User: This antibody Fv is designed against an HPr family phosphocarrier protein from Coprococcus catus.

Target: MISAQVTIHTPHGLHLRPAGELAEEALKYRCRVSLAHGDKEISAKSLLGILSLCIRQDTEITVVCDGMDEQEALEGMVQFIEHL

Starting design: VH: DVQLQESGPSLVKPSQTLSLTCSVTGDINEDFLVSWIRKFPGNRLEYMGYVVSEDAAFYNPSLKSRISITRDTSKNQYYLDLNSVTTEDTATYYCANVNLDYWGQGTLVTVSA VL: DIVLTQSPATLSVTPGNSVSLSCRASQSVDKYLHWYQQKSHESPRLLIKYASTRLSGIPSRFSGSGSGTDFTLSINSVETEDFGMYFCQQSYDDVFTFGGGTKLEIK

Predicted complex (target, then binder):
């Protein structure tokens, strides 16, 4: 299990478009990919889950990867989020 | 295969609350999200919003605090409430999935005294 | 709000001829522009998603192009079943917006 903090810079946070793109990226990895903010942690592979976090612009979140490809997943997710 | 069906009153008086139900049938999963869209006379379409959960929904700012969209997952039903309606709210109301590729048939709601 | 401007408002065409419909956005929407057909007394039908991806079951005479702010829906050899309203819609922003529509009618 490994994690990293990233900041969401999209003008309206993780709304439908960026949330959908993020879920599609997470689905490329075999391990568990989760997003955490505050007391909530949800699967990054779930559009409903991502939207339920209600993440606004300039919010810091934690990406958590746990499984066989966790290193590749964390690097890929961080890189993806930085280029949203 | 997914089907959506709008239901509710076809006539509402000014200052009242417009309340509509979207019933969803077919092969849906727990990640199914419903949107509401309306079409005014003169062919102008307006996206109204979608619901995720009791604490998470998106509403078009043009509707501000007048709109509430809720869901009852046990019934596969989604509800639109639009408060304090005026004749300018007369439109055909549609429910659809968030990707807007499955639409209900639409229901005409007339706001008139 | 992102404003989508469709032109022309009405397009009269003889069946068999080809047409192009324009949609311009007030700011870039990248590829997040979609095209719908709506016939009288029917719900909108999604034809093209992400500027150029035709949905399954949509005739090959329909095609979409463009990115950013300028988008085109082309209909080669218009058939009588194609008459009706056409709308563009952007999903770049959660405040989804629609164009004002182009009415395609028989000449």
């Amino acid at each position: 299990m490994i994690s990293a903090q990233v900041t969401i810079h999209t003008p309206h946070g993780l709304h439908l478009r960026p949330a959908g793109e993020l879920a599609e990226e997470a689905l490329k990895y075999r391990c568990r990919v989760s997003l955490a903010h505050g007391d909530k942690e949800i699967s990054a592979k779930s559009l409903l889950g991502i939207l339920s976090l209600c993440i606004r612009q300039d919010t810091e979140i934690t990406v958590v990867c746990d499984g066989m490809d966790e290193q590749e997943a964390l690097e890929g997710m961080v890189q993806f989020i930085e280029h949203l | 295969d997914v089907q959506l069906q709008e239901s509710g009153p076809s006539l509402v008086k000014p200052s009242q609350t417009l309340s509509l139900t979207c019933s969803v049938t077919g092969d849906i999963n727990e990640d199914f999200l419903v949107s509401w869209i309306r079409k005014f006379p003169g062919n102008r379409l307006e996206y109204m919003g979608y619901v995720v959960s009791e604490d998470a929904a998106f509403y078009n700012p043009s509707l501000k605090s007048r709109i509430s969209i809720t869901r009852d997952t046990s019934k596969n039903q989604y509800y639109l409430d639009l408060n304090s309606v005026t004749t300018e709210d007369t439109a055909t109301y549609y429910c659809a999935n968030v990707n807007l590729d499955y639409w209900g048939q639409g229901t005409l709601v007339t706001v008139s005294a | 709000d992102i404003v989508l401007t469709q032109s022309p408002a009405t397009l009269s065409v003889t069946p068999g001829n080809s047409v192009s419909l324009s949609c311009r956005a007030s700011q870039s929407v990248d590829k997040y522009l979609h095209w719908y057909q709506q016939k009288s007394h029917e719900s909108p039908r999604l034809l093209i998603k992400y500027a150029s991806t035709r949905l399954s079951g949509i005739p090959s005479r329909f095609s979409g192009s463009g990115s950013g702010t300028d988008f085109t829906l082309s209909i080669n050899s218009v058939e009588t079943e194609d008459f009706g309203m056409y709308f563009c819609q952007q999903s770049y922003d959660d405040v989804f917006t629609f164009g004002g529509g182009t009415k395609l009618e028989i000449k």

How does it sit?

Expert: Every structure and binding effect described here is computed, and none is measured. Binder residues carry H: or L: for the heavy or light chain, numbered sequentially along each; target residues have no prefix.

The heavy chain covers helical leucines: H:L33 rests on L47 and L48, H:V52 on L48 and L51, and H:Y50 and H:V98 on L16, which L:F96 also meets. The light chain handles the polar side. L:Y32 lies against R17 and E21, hydrogen bonding to E21. L:Y92 leans on R17 and bonds to it through its own backbone, while L:D94 hydrogen bonds to H15 and the backbone of L16.

User: What does H:L33F do?

Expert: The calculation strongly disfavors it. The leucine in CDR-H1 fits against L47 and L48, but with phenylalanine no reliable pose emerges. A broad, rigid ring may be the wrong shape for that space.

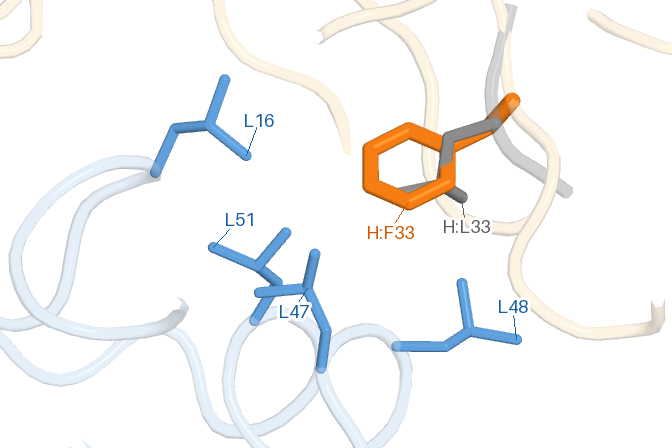
H:L33F near L16, L47, L48 and L51, with the old side chain gray, the new one orange and target residues blue. Each close-up shows one of several predicted models, with close polar atoms joined by dashes; the discussion ignores those that don't recur across predictions.

User: And L:D93E with L:D94Q, in CDR-L3?

Expert: By the model, this design is much less likely to bind. L:D93 only grazes H12 and H15, whereas L:D94 bonds to H15 and the L16 backbone. Both side chains lengthen, position 94 loses its charge, and the placement becomes uncertain. Disturbing those bonds is a plausible cause, though the edits cannot be separated.

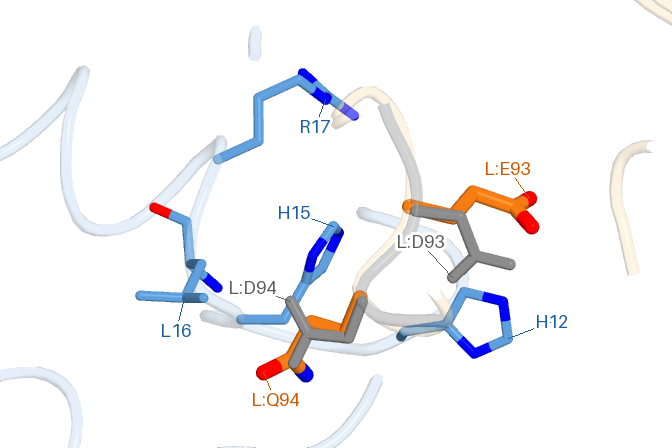
L:D93E and L:D94Q overlaid on the parent pose, with H12, H15, L16 and R17.

User: How about H:Y50F plus H:V98E?

Expert: The pair is heavily disfavored by the calculation. Both original residues touch L16, and the variant has no dependable pose. Putting a carboxylate against leucine is probably costly, but the missing tyrosine hydroxyl could contribute too.

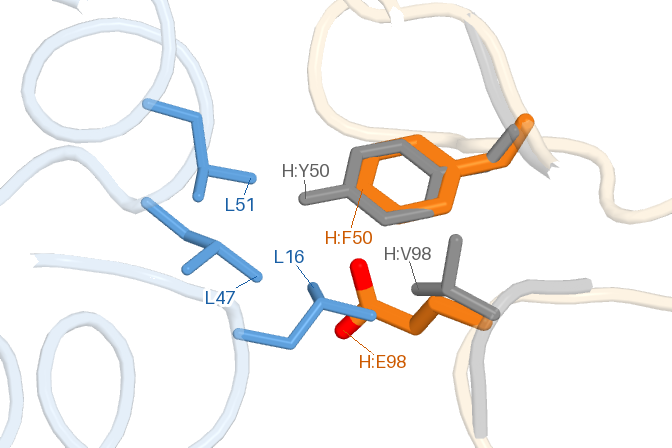
H:Y50F and H:V98E overlaid on the parent pose, with L16, L47 and L51.

User: What happens with L:Y32S?

Expert: Binding becomes far less likely in the model, which cannot settle on a pose. Serine keeps a hydroxyl, but presumably lacks the reach to bond to E21 and the surface to cover R17 as this CDR-L1 tyrosine does.

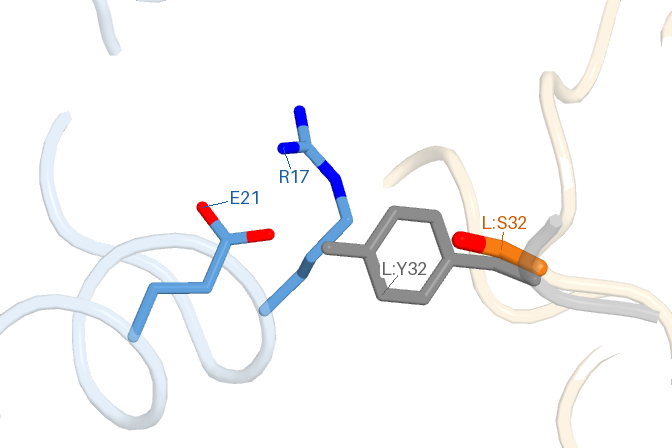
L:Y32S overlaid on the parent pose, with R17 and E21.

User: What about L:Y92F together with L:D93N?

Expert: The calculation disfavors this design. Phenylalanine could in principle keep the backbone bond to R17, and L:D93 hardly meets the histidines, yet the predicted pose is unreliable. The old contacts do not explain the loss.

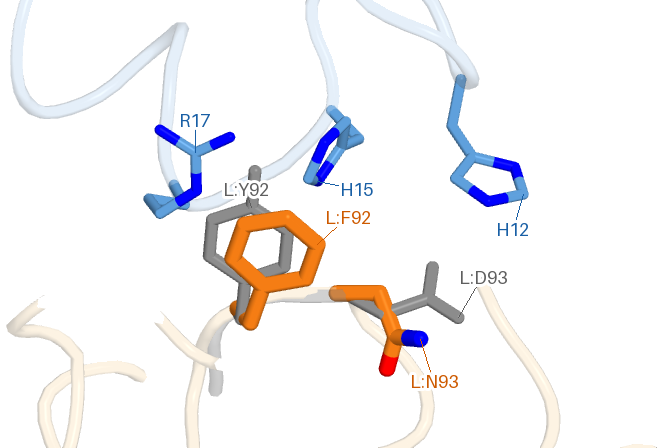
L:Y92F and L:D93N beside H12, H15 and R17.

User: Suppose H:V52W is combined with L:D94Q.

Expert: That design is much less likely to bind, by the model, and has no trustworthy placement. Tryptophan may crowd L48 and L51, where the CDR-H2 valine sits, while glutamine may upset the bonds to H15 and L16. Either could be responsible.

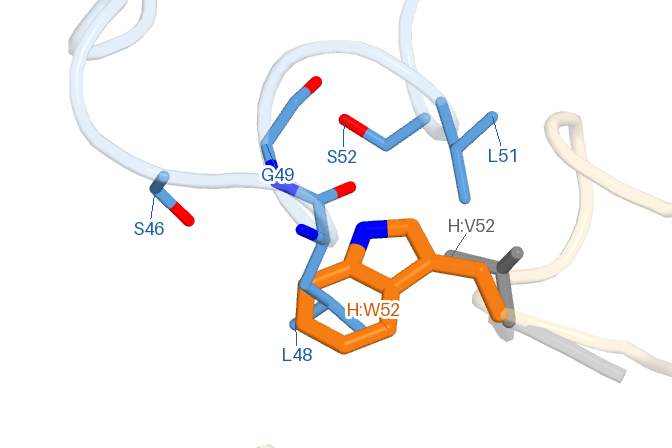
H:V52W overlaid on the parent pose, with S46, L48, G49, L51 and S52.

User: How does L:Y32E fare?

Expert: It is strongly disfavored by the calculation, with no clear pose. Glutamate might seem a partner for R17, but it gives up the ring and probably repels E21, to which the tyrosine bonds.

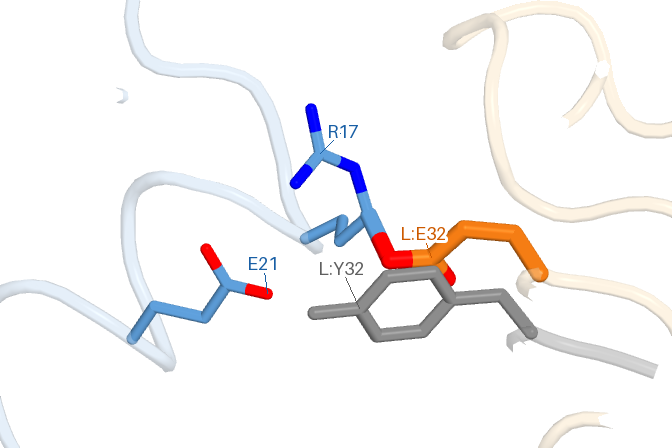
L:Y32E beside R17 and E21.

User: And H:D31I with L:D93F?

Expert: The model makes binding less likely. H:D31 brushes S46 and L48, and L:D93 brushes H12 and H15. Making both hydrophobic leaves the pose in doubt, so these partly polar margins may prefer polar partners. The parent sequence is still the starting design.

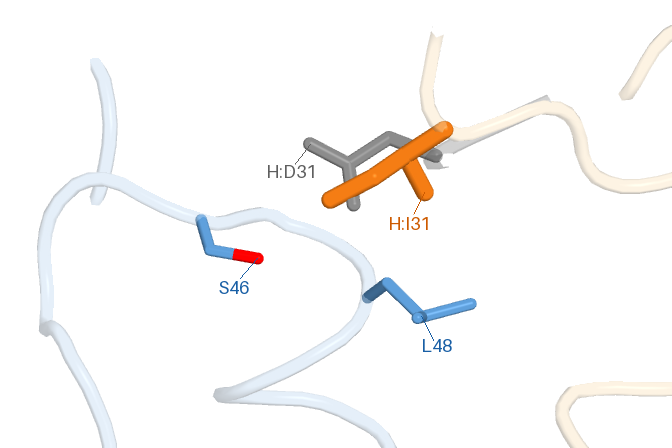
H:D31I overlaid on the parent pose, with S46 and L48.

User: What does H:S53T do?

Expert: The calculation favors it, and it enters the parent sequence. The CDR-H2 serine has no consistent target contact, and threonine just reaches S52. That light touch explains little; the added methyl may help shape the loop.

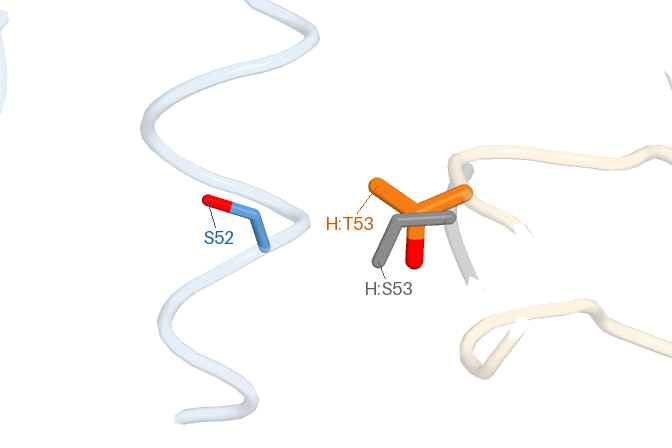
H:S53T beside S52.

User: On that parent sequence, what about H:V52A and L:Y92F?

Expert: Together they are far less likely to bind, by the model. H:V52 now rests on L51 and S52, and alanine keeps only L51. L:F92 retains the backbone bond to R17 but no longer nestles against it. Thinner packing at both sites may account for the drop.

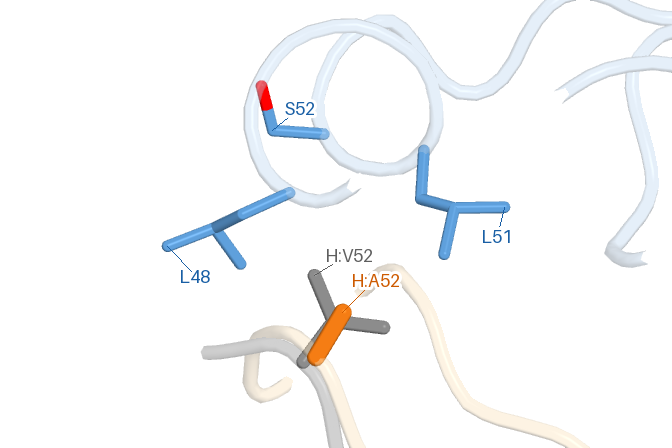
H:V52A beside L48, L51 and S52.

User: How about L:Y32H?

Expert: The calculation disfavors it by a wide margin. Histidine still lies against R17 and E21 and bonds to E21, so the local contacts do not explain this. Elsewhere H:D31 loses its packing against S46, perhaps reflecting a shift in the overall fit.

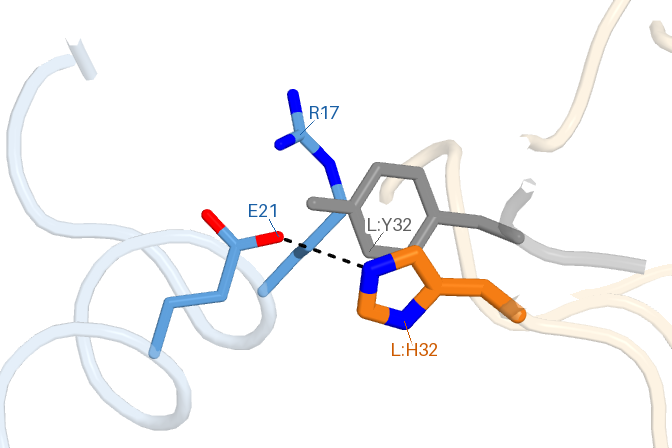
L:Y32H beside R17 and E21.

User: What happens with H:L33V?

Expert: Modelled binding is much less likely, and the pose is unresolved. Valine is hydrophobic but a carbon smaller, so it may not fill the space against L47 and L48.

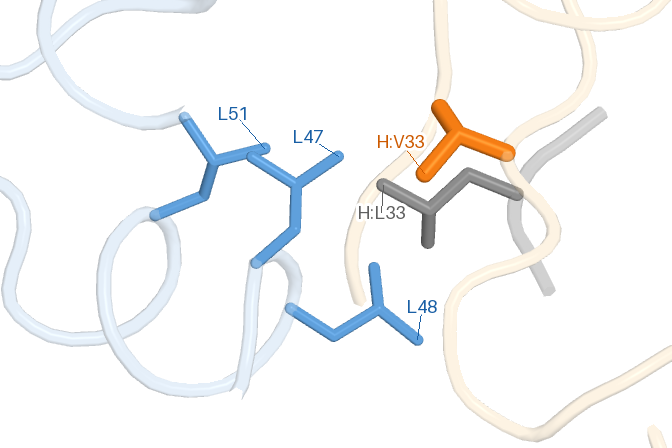
H:L33V beside L47, L48 and L51.

User: And H:N99Y, in CDR-H3?

Expert: This design is more likely to bind, by the model, and becomes the parent sequence. Asparagine makes no lasting contact, whereas tyrosine settles against L47. Its ring probably extends the cover over the leucine patch.

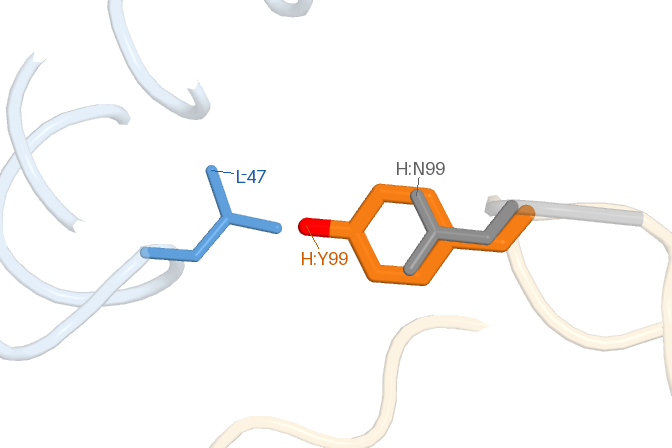
H:N99Y beside L47.

User: How does H:L33K fare?

Expert: It is sharply disfavored by the calculation, and no convincing pose remains. Lysine would bring a charge against L47 and L48, which offer nothing to balance it.

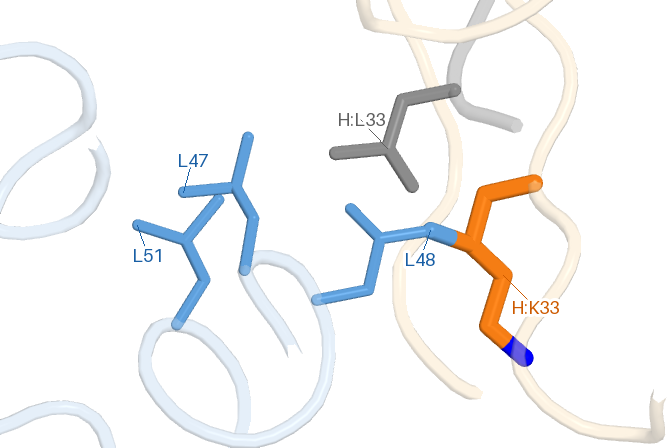
H:L33K beside L47, L48 and L51.

User: What about H:L33I with L:F96T?

Expert: The calculation favors the pair, and both join the parent sequence. Isoleucine keeps leucine's size and its contacts with L47 and L48, while threonine gives up the phenylalanine's contact with L16.

The surroundings rearrange. H:Y50 gains L51, and H:D31 packs against L48 instead of bonding to its backbone. L:D94 trades its bonds to H15 and the L16 backbone for one to H12. The benefit may come from this reseating, and neither edit can be credited alone.

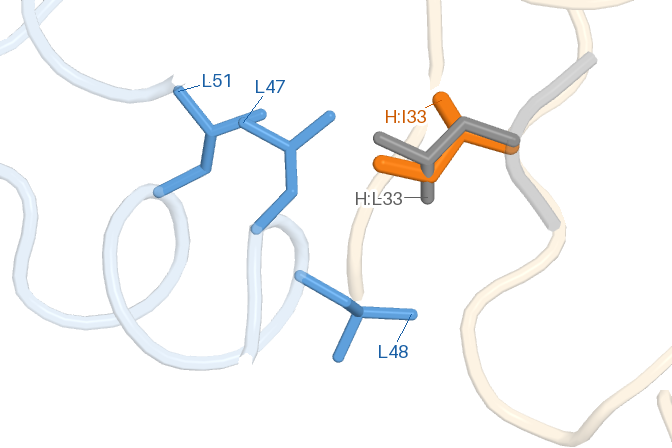
H:L33I beside L47, L48 and L51.

User: What does H:Y50D do?

Expert: By the model, binding is far less likely, with no secure pose. Aspartate replaces the ring lying on L51 with a short, charged group, probably a poor match for that nonpolar surface.

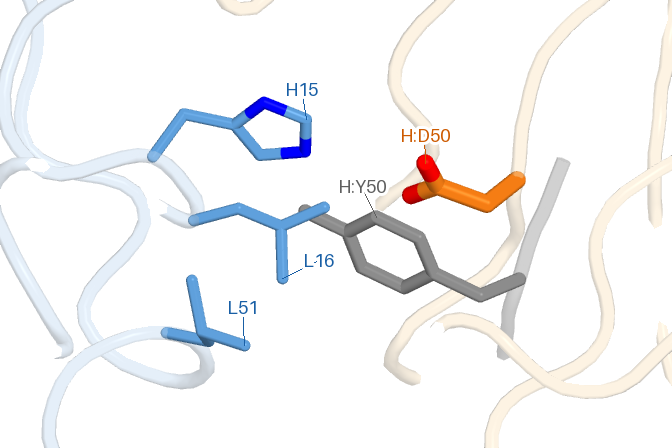
H:Y50D beside H15, L16 and L51.

User: And H:Y50F by itself?

Expert: It is disfavored by the calculation, though less severely than aspartate. Phenylalanine still rests on L51. The hydroxyl therefore seems to matter, although the target contacts do not show why.

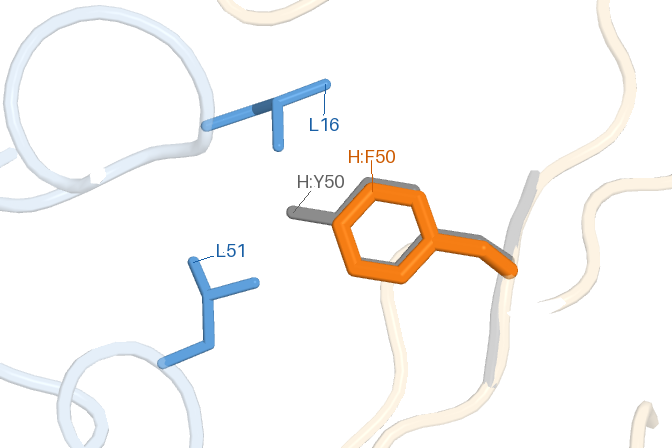
H:Y50F beside L16 and L51.

User: Which design comes out best overall?

Expert: The one carrying H:L33I, H:S53T, H:N99Y and L:F96T. The model finds it far more likely to bind than the start and is confident of its interface.

Final design: VH: DVQLQESGPSLVKPSQTLSLTCSVTGDINEDFIVSWIRKFPGNRLEYMGYVVTEDAAFYNPSLKSRISITRDTSKNQYYLDLNSVTTEDTATYYCANVYLDYWGQGTLVTVSA VL: DIVLTQSPATLSVTPGNSVSLSCRASQSVDKYLHWYQQKSHESPRLLIKYASTRLSGIPSRFSGSGSGTDFTLSINSVETEDFGMYFCQQSYDDVTTFGGGTKLEIK

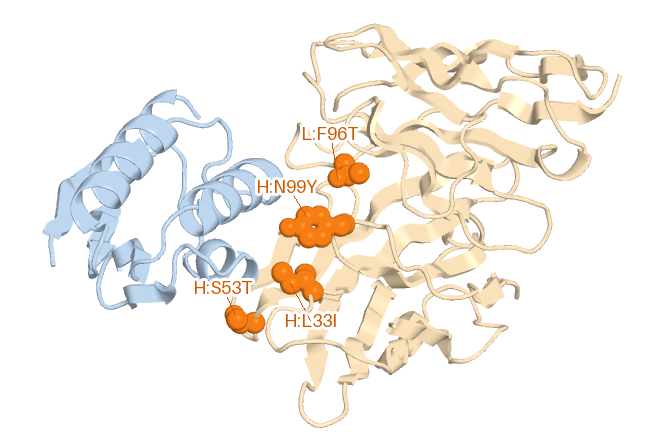
The final complex, with the target pale blue, the binder pale orange and side chains changed from the start as orange spheres.

User: What does this target want from a binder?

Expert: The predictions favor closely fitted, uncharged cover for its leucines. That means a leucine-sized aliphatic residue at H:33 against L47 and L48, tyrosine at H:50 on L51, and tyrosine at H:99 on L47. Valines at H:52 and H:98 complete the cover over L48, L51 and L16, though their replacements appear only in paired edits. Threonine is favored at H:53, and at L:96 in combination with H:I33.

On the polar side, they favor tyrosine at L:32 across R17 and E21. The best design also keeps L:Y92 on R17, L:D94 at H12 and H15, and H:D31 bonded to S46, again with evidence only from paired edits.

The predictions argue against placing charges on the leucines, making H:33 smaller or aromatic, and replacing the tyrosines at L:32 and H:50, even with rings that preserve their contacts.